The target is a DUF192 domain-containing protein from Alcanivoracaceae.

Target sequence: MRVRVDDRPTLICAEAARHYRRRLVGLIGRARLAPDQALWIPHCRSIHMFFMRFAIDAVFLDAHGRVLRVHAGLKPWRTATVWRARSVLELAVGTAADLGIKENSHVQIVADSNADRAAQRLRL

Starting minibinder sequence: MEGYLRRTERIVDQIKMSNFVRNAKRLLRIFLRMKYEYRDDSQYVTLINYGITLSWNGLIKAKGNFNEAMLRLMKGSYRRTIADIRRLAREKAQ

This is the structural model for those sequences.
Amino acid sequence: MRVRVDDRPTLICAEAARHYRRRLVGLIGRARLAPDQALWIPHCRSIHMFFMRFAIDAVFLDAHGRVLRVHAGLKPWRTATVWRARSVLELAVGTAADLGIKENSHVQIVADSNADRAAQRLRL
Amino acid sequence: MEGYLRRTERIVDQIKMSNFVRNAKRLLRIFLRMKYEYRDDSQYVTLINYGITLSWNGLIKAKGNFNEAMLRLMKGSYRRTIADIRRLAREKAQ
């Protein structure tokens, strides 16, 4: 899946973590999250960083993809809750600022097309 | 709620490497009782779930690469969770 911000395409590739318990396994053991990688957690208003090895940017979204809050540089062993959130996008530290993601931005998580996947592979 | 919070705080203060497994199990049981008692309040449940998750994953980690530095960080996380629940309880009493 790909991330769009305020209708602009980005090079960020998002993986969905549909079971929030599984994110502990999914990011644990990594030294960092790659700058072009994201984890999207649907049906989520609270996250924890227990046993994590690196900080992230956490973007809390409503049901329509409106950014309710950005926790830039959320550190290991911390938690964050946004009561009105319906999903969370986890990004490498600094990525939210680089993409211009702030409160009231609109973020869309869209399925990849074949053309988009080919373009991302050529960047390697 | 304050009775649970004082009890969990005392246990957290007593935790050291030699008694971690025993006391993490005690904390897990207390947080599960809190969750059941306050099950109809999603704000409480959300915060109590942090205590449950921390305890359960700590017990898993105790089987392997658990150390003093990790314990110190876990105690800090417990204290922050307890403080957040206490703050929520004060807000609801107003």

None of these binders has been made or assayed, so all structures and binding effects are predictions.

## Mutant 1: position 46

The first substitution is T to W at position 46, in binder helix 3, where threonine hydrogen-bonds to target R45 and rests against target W83. The mutant is predicted to bind more weakly than the starting design, which remains the baseline. It cannot be placed reliably on the target, so its contacts are unknown. Tryptophan may be too bulky for this site.

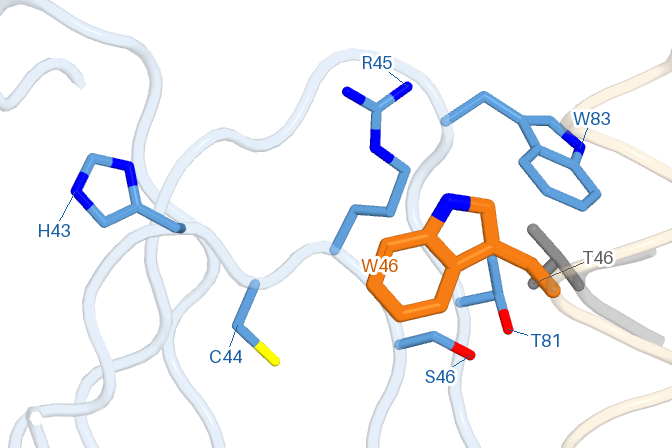
T to W at position 46, with the old side chain in gray, the new one in orange, and target residues, including R45 and W83, in blue. Here and below, any dashes link polar atoms that lie close in one sampled model; only those that persist from model to model count as bonds in the text.

## Mutant 2: position 57

Binder N57, in helix 3, lies against target L24 and F51. With N to L at position 57, predicted affinity increases greatly, and the mutant becomes the baseline. Leucine contacts target I28 and F51, while binder M70 loses its contact with target W77. The likely explanation is that a hydrocarbon side chain suits this nonpolar patch better than an amide, which gives up favorable interactions with water when buried.

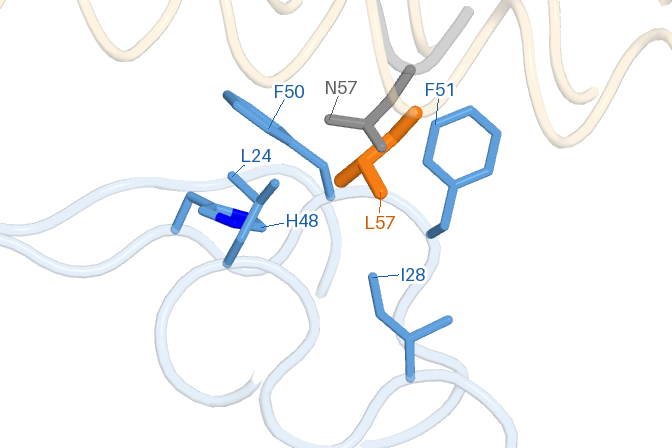
N to L at position 57, near target L24, I28, F50 and F51.

## Mutant 3: position 81

The substitution T to I at position 81 replaces a helix 4 residue that has no consistent contact with the target. This mutant outperforms the baseline in silico and is carried forward. Isoleucine only grazes target F50, so direct contact explains little. It may extend the binder's nonpolar face or support the helix better than threonine does.

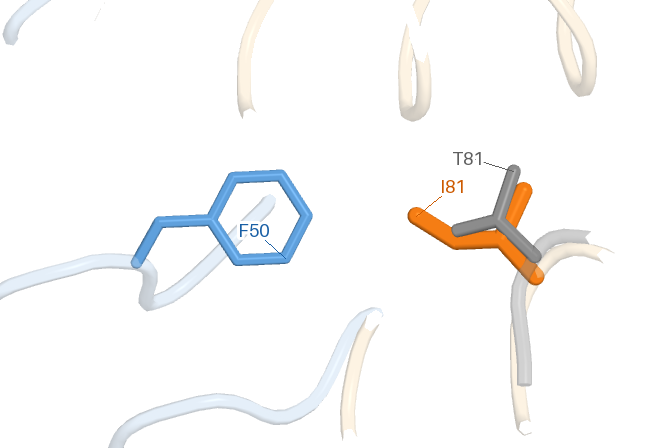
T to I at position 81, with target F50.

## Mutant 4: position 50

Binder Y50, in helix 3, touches target S46, I47, H48, F50 and T79, and hydrogen-bonds to target T81 and the backbone of I47 and A80. Changing Y to R at position 50 is predicted to impair binding, so tyrosine stays.

Arginine hydrogen-bonds to target S46 and T81 and still touches F50 and T79. Binder W56 and F66 gain contacts, but hydrogen bonds are lost from binder S42 and T46 to target R45, and from binder S77 to target W77. A charge in this partly nonpolar site may unsettle the surrounding interface.

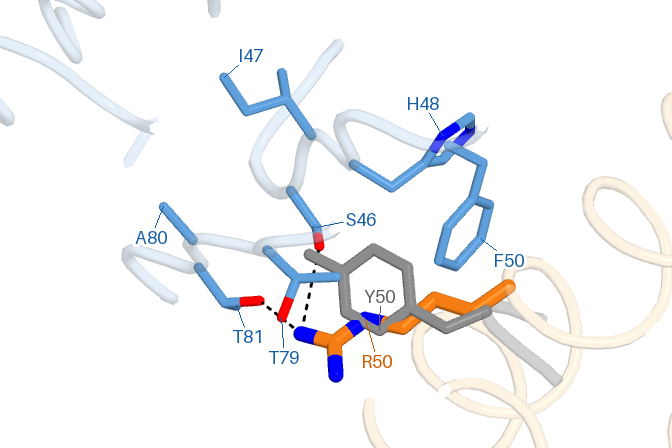
Y to R at position 50, among target S46, F50, T79 and T81.

## Mutant 5: position 80

In helix 4, binder R80 hydrogen-bonds to the backbone of target W77 and lies against target R78 despite their like charges. Predicted affinity decreases with R to K at position 80, and the baseline stands. Lysine makes no lasting target contact, and binder S77 also loses its hydrogen bond to the W77 backbone. Since the charge is unchanged, arginine's reach and flat guanidinium group are probably what matter.

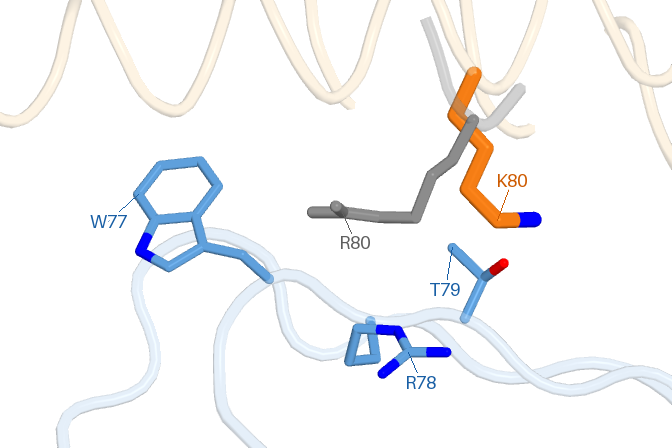
R to K at position 80, beside target W77, R78 and T79.

## Mutant 6: position 61

The substitution K to A at position 61 shortens a helix 3 side chain that leans on target F51. It is predicted to be harmless, but brings no clear gain and is not kept. Alanine still contacts F51, suggesting that lysine's charged tip contributes little.

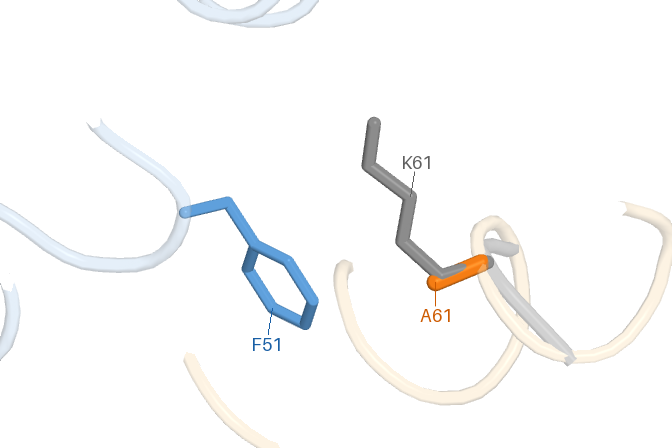
K to A at position 61, next to target F51.

## Mutant 7: position 74

Binder M74, in helix 4, meets the rings of target F51 and W77. The mutant with M to I at position 74 underperforms in silico and is set aside. Isoleucine touches the same residues, so the contacts alone do not explain the decline. Flexible methionine may fit these rings better than a side chain that branches close to the backbone.

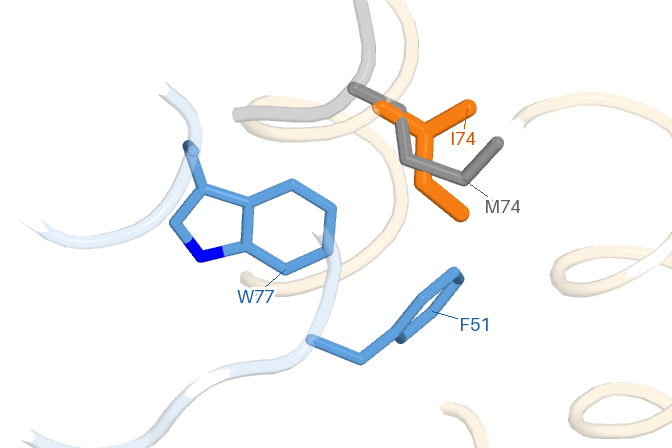
M to I at position 74, with target F51 and W77.

## Mutant 8: position 50

Next, Y to E at position 50 puts an acid in place of the ring that spans target S46 to H48, F50 and T79 and hydrogen-bonds to I47, A80 and T81. The mutant is predicted to bind far more weakly and is dropped.

Glutamate makes only a hydrogen bond to target S46. Binder S42 and T46 lose their hydrogen bonds to target R45, although T46 now rests against it and binder W56 reaches target R21 and V25. Losing nonpolar surface while partly burying a charge is the likely cost.

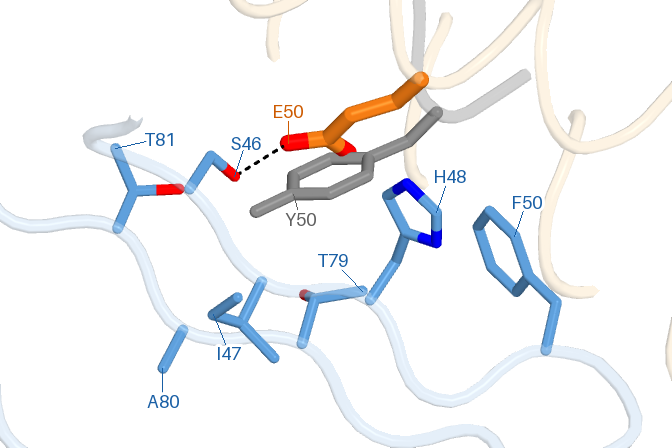
Y to E at position 50, among target S46, I47, H48, F50 and T79.

## Mutant 9: position 73

Binder L73, in helix 4, sits against target W77. Removing its side chain, through L to G at position 73, is predicted to improve binding and gives a new baseline. Glycine hardly touches W77, but binder L57 now contacts target F50, and binder loop residue F66 contacts target F51. Although glycine usually destabilizes helices, the space it frees here may let neighboring residues settle closer to the target.

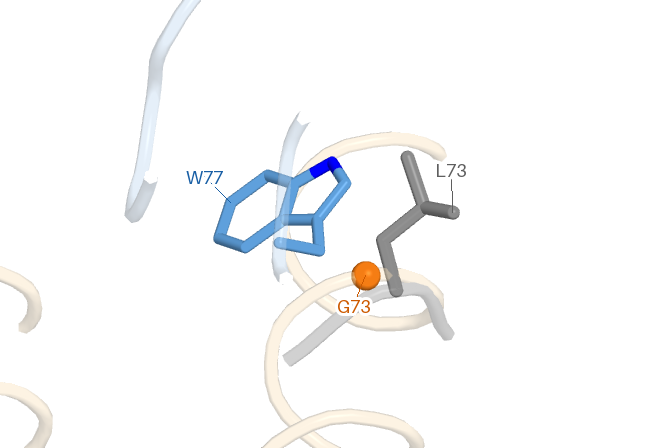
L to G at position 73, beside target W77.

## Mutant 10: position 56

The substitution W to R at position 56 replaces a helix 3 ring that just brushes target L24. Predicted affinity is about the same, and tryptophan is retained. Arginine finds no steady partner on the target. The position seems peripheral enough for a charged side chain to remain in water.

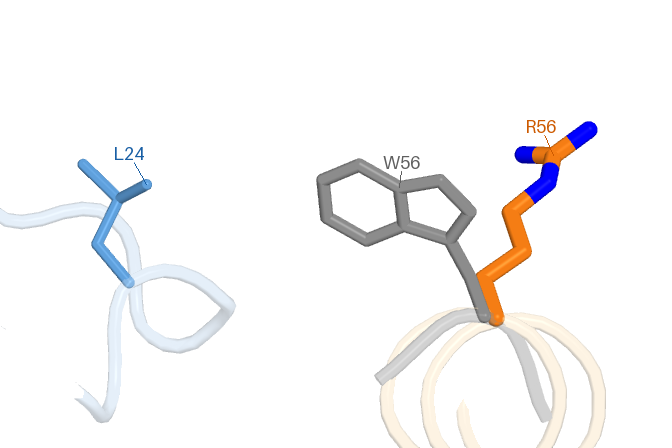
W to R at position 56, with target L24.

## Mutant 11: position 80

With R to V at position 80, a short, branched residue replaces the arginine that reaches target R78 and the backbone of W77. The change is predicted to be harmful and is not adopted. Valine has no persistent target contact, and binder L57 loses its contact with target F50. Neither lysine's charge nor valine's nonpolar surface replaces arginine, which again points to its length and shape.

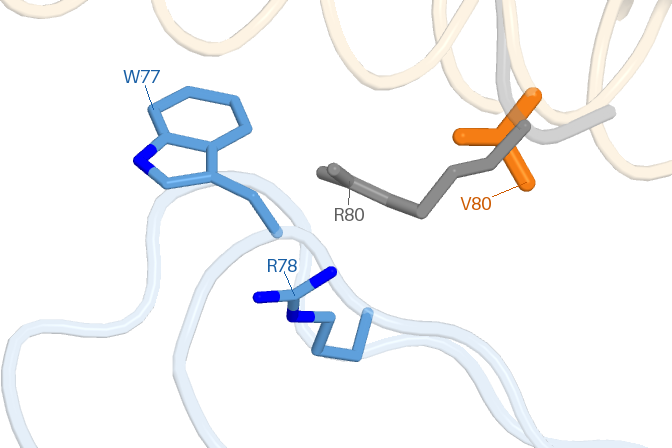
R to V at position 80, near target W77 and R78.

## Mutant 12: position 58

Binder G58, in helix 3, makes only glancing contact with target F51. After G to L at position 58, predicted affinity decreases, so glycine stays. Leucine's contact with F51 is still marginal. Binder M74 loses that ring, while binder M70 regains target W77. The added bulk probably disturbs neighboring side chains without supplying a useful contact of its own.

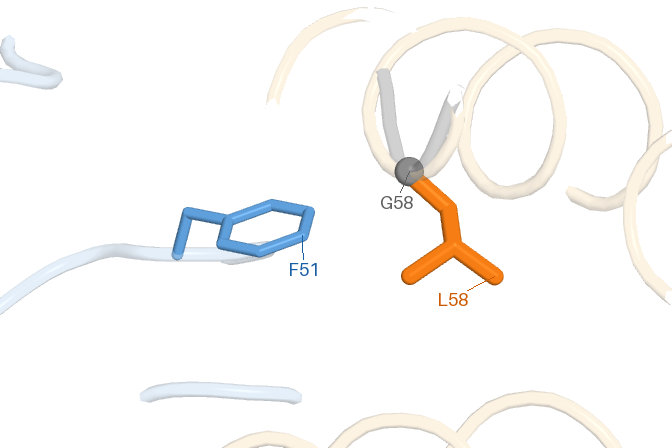
G to L at position 58, next to target F51.

## Mutant 13: position 70

The substitution M to Y at position 70 alters a helix 4 residue that rests on target F51. The mutant roughly matches the baseline in silico and is not carried forward. Tyrosine touches target W77 as well as F51. The site appears to accept either large side chain, and an added contact need not raise predicted affinity.

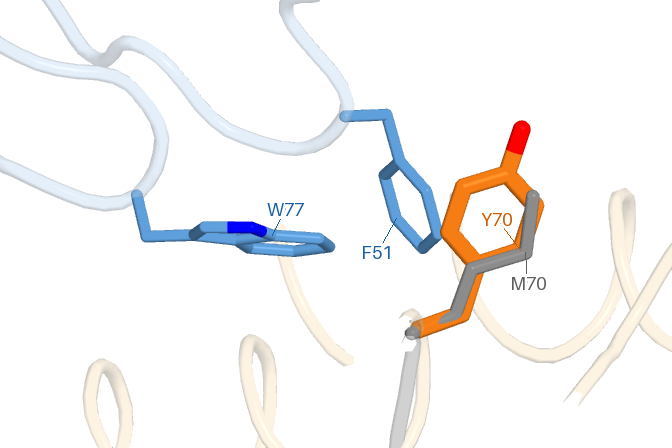
M to Y at position 70, with target F51 and W77.

## Mutant 14: position 43

Binder Q43, in helix 3, lies along target W83. Changing Q to E at position 43 leaves predicted binding essentially unchanged, and the baseline keeps glutamine. Glutamate preserves the W83 contact, which probably depends more on the shape these side chains share than on charge.

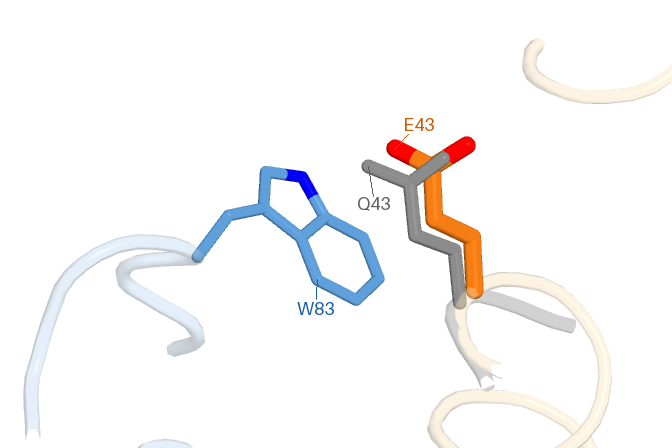
Q to E at position 43, beside target W83.

## Mutant 15: position 61

The substitution K to A at position 61 returns, now in a baseline containing G73, where the lysine still touches target F51. It is again predicted to be harmless, and again is not kept. Alanine maintains that contact, and binder M70 regains target W77. The agreement between backgrounds supports the inference that a long side chain is unnecessary here.

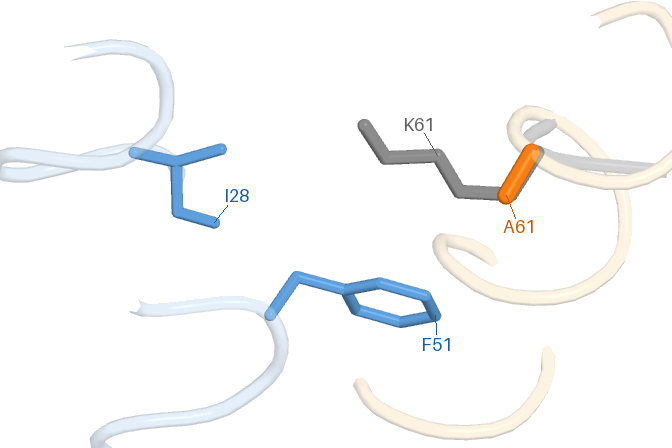
K to A at position 61, near target I28 and F51.

## Mutant 16: position 91

Binder E91, near the end of helix 4, has no regular contact with the target. Predicted affinity holds about level with E to A at position 91, and the baseline is unchanged. Alanine does not engage the target either, as expected for a position away from the interface.

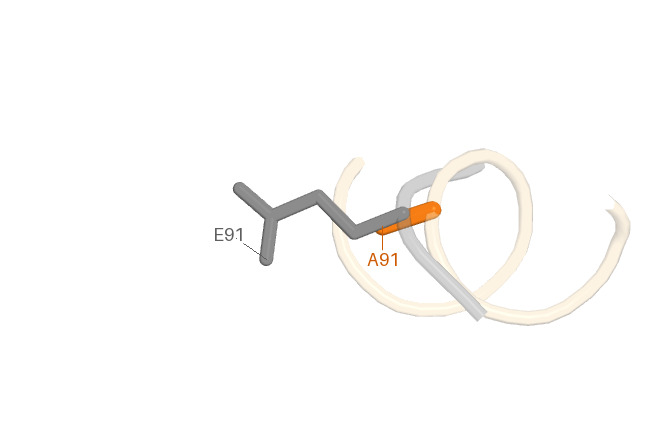
E to A at position 91, with no target residue near enough to be shown.

## Mutant 17: position 50

The substitution Y to L at position 50 removes the ring that contacts target S46 to H48, F50 and T79, along with the hydroxyl group available to bond with I47, A80 and T81. The mutant is predicted to bind more tightly and becomes the baseline.

Leucine contacts only target T79, while binder M70 regains target W77. These sparser contacts do not readily explain the gain. Perhaps tyrosine's hydrogen bonds barely repay the cost of shedding water, and a compact, uncharged side chain lets the helices sit more comfortably.

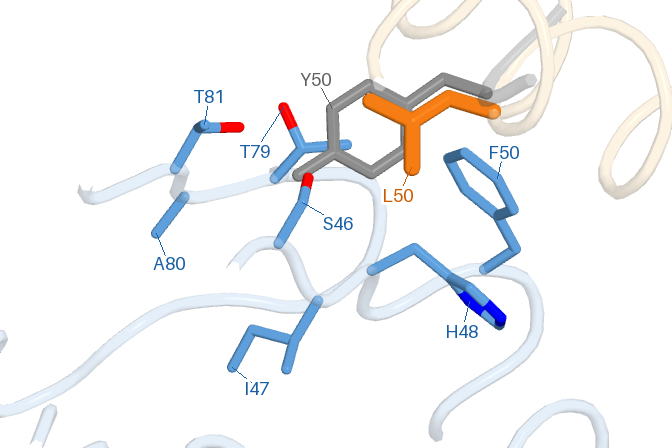
Y to L at position 50, among target I47, H48, F50, T79 and T81.

## Mutant 18: position 50

Binder L50 now rests against target T79. With L to R at position 50, predicted affinity decreases sharply, so leucine remains. Arginine keeps the T79 contact and hydrogen-bonds to target T79 and T81, but binder T53 and L57 both lose contact with target F50. As with the earlier charged residues here, the new polar bonds seem unable to offset disruption elsewhere.

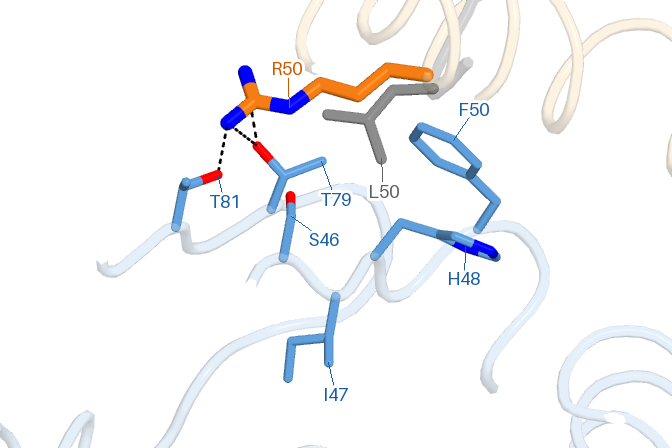
L to R at position 50, near target F50, T79 and T81.

## Mutant 19: position 54

Binder L54, in helix 3, presses against target F50. The substitution L to K at position 54 is predicted to impair binding severely and is rejected. No reliable bound arrangement emerges, so new contacts cannot be assigned. Lysine would probably bury a charge against an aromatic ring in the middle of the interface.

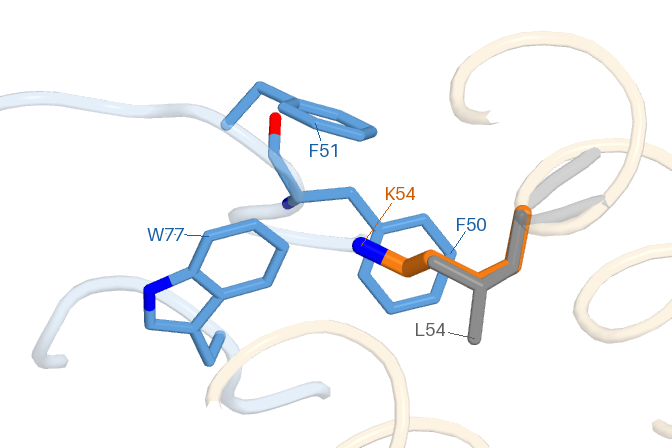
L to K at position 54, with the mutant overlaid on the baseline's pose beside target F50, F51 and W77.

## What the target wants from a binder

The best design overall is mutant 17, which combines N to L at position 57, T to I at position 81, L to G at position 73 and Y to L at position 50. It far outperforms the starting design in silico, and its interface is modelled with confidence.

Final sequence: MEGYLRRTERIVDQIKMSNFVRNAKRLLRIFLRMKYEYRDDSQYVTLINLGITLSWLGLIKAKGNFNEAMLRGMKGSYRRIIADIRRLAREKAQ

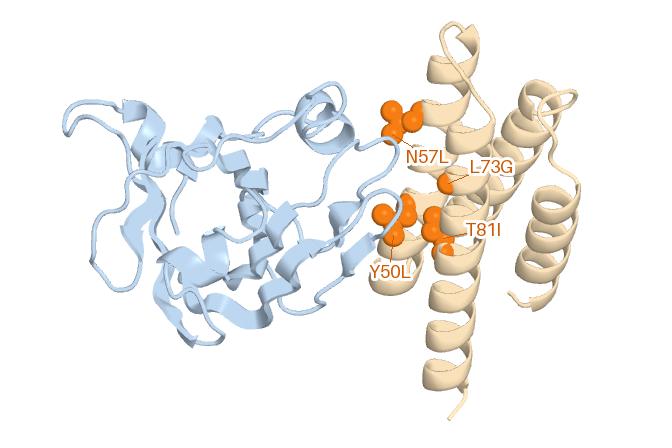
The final complex, with the target in pale blue, the binder in pale orange, and side chains that differ from the start as orange spheres.

The predictions favor a nonpolar face on helices 3 and 4 that covers target F50, F51 and W77. Binder L54, L57 and flexible M74 are central to it, joined by T53, F66 and M70, with isoleucine preferred to threonine at position 81. At binder position 50, facing target T79, leucine is favored over tyrosine despite making fewer contacts.

Polar residues flank this face. Binder S42 and T46 hydrogen-bond to target R45, while binder Q43, T46 and L47 cover target W83. Binder S77 hydrogen-bonds to the backbone of target W77. Arginine is preferred at binder position 80, where it lies against target R78, although its own hydrogen bond to W77 is absent from the final model.

The predictions argue against charge at binder positions 50 and 54, tryptophan at 46, isoleucine at 74, and lysine or valine at 80. They favor glycine over leucine at 58 and 73, apparently because the nonpolar face needs room to settle. Positions 43, 56, 61, 70 and 91 tolerate the substitutions tried, with no clear predicted gain.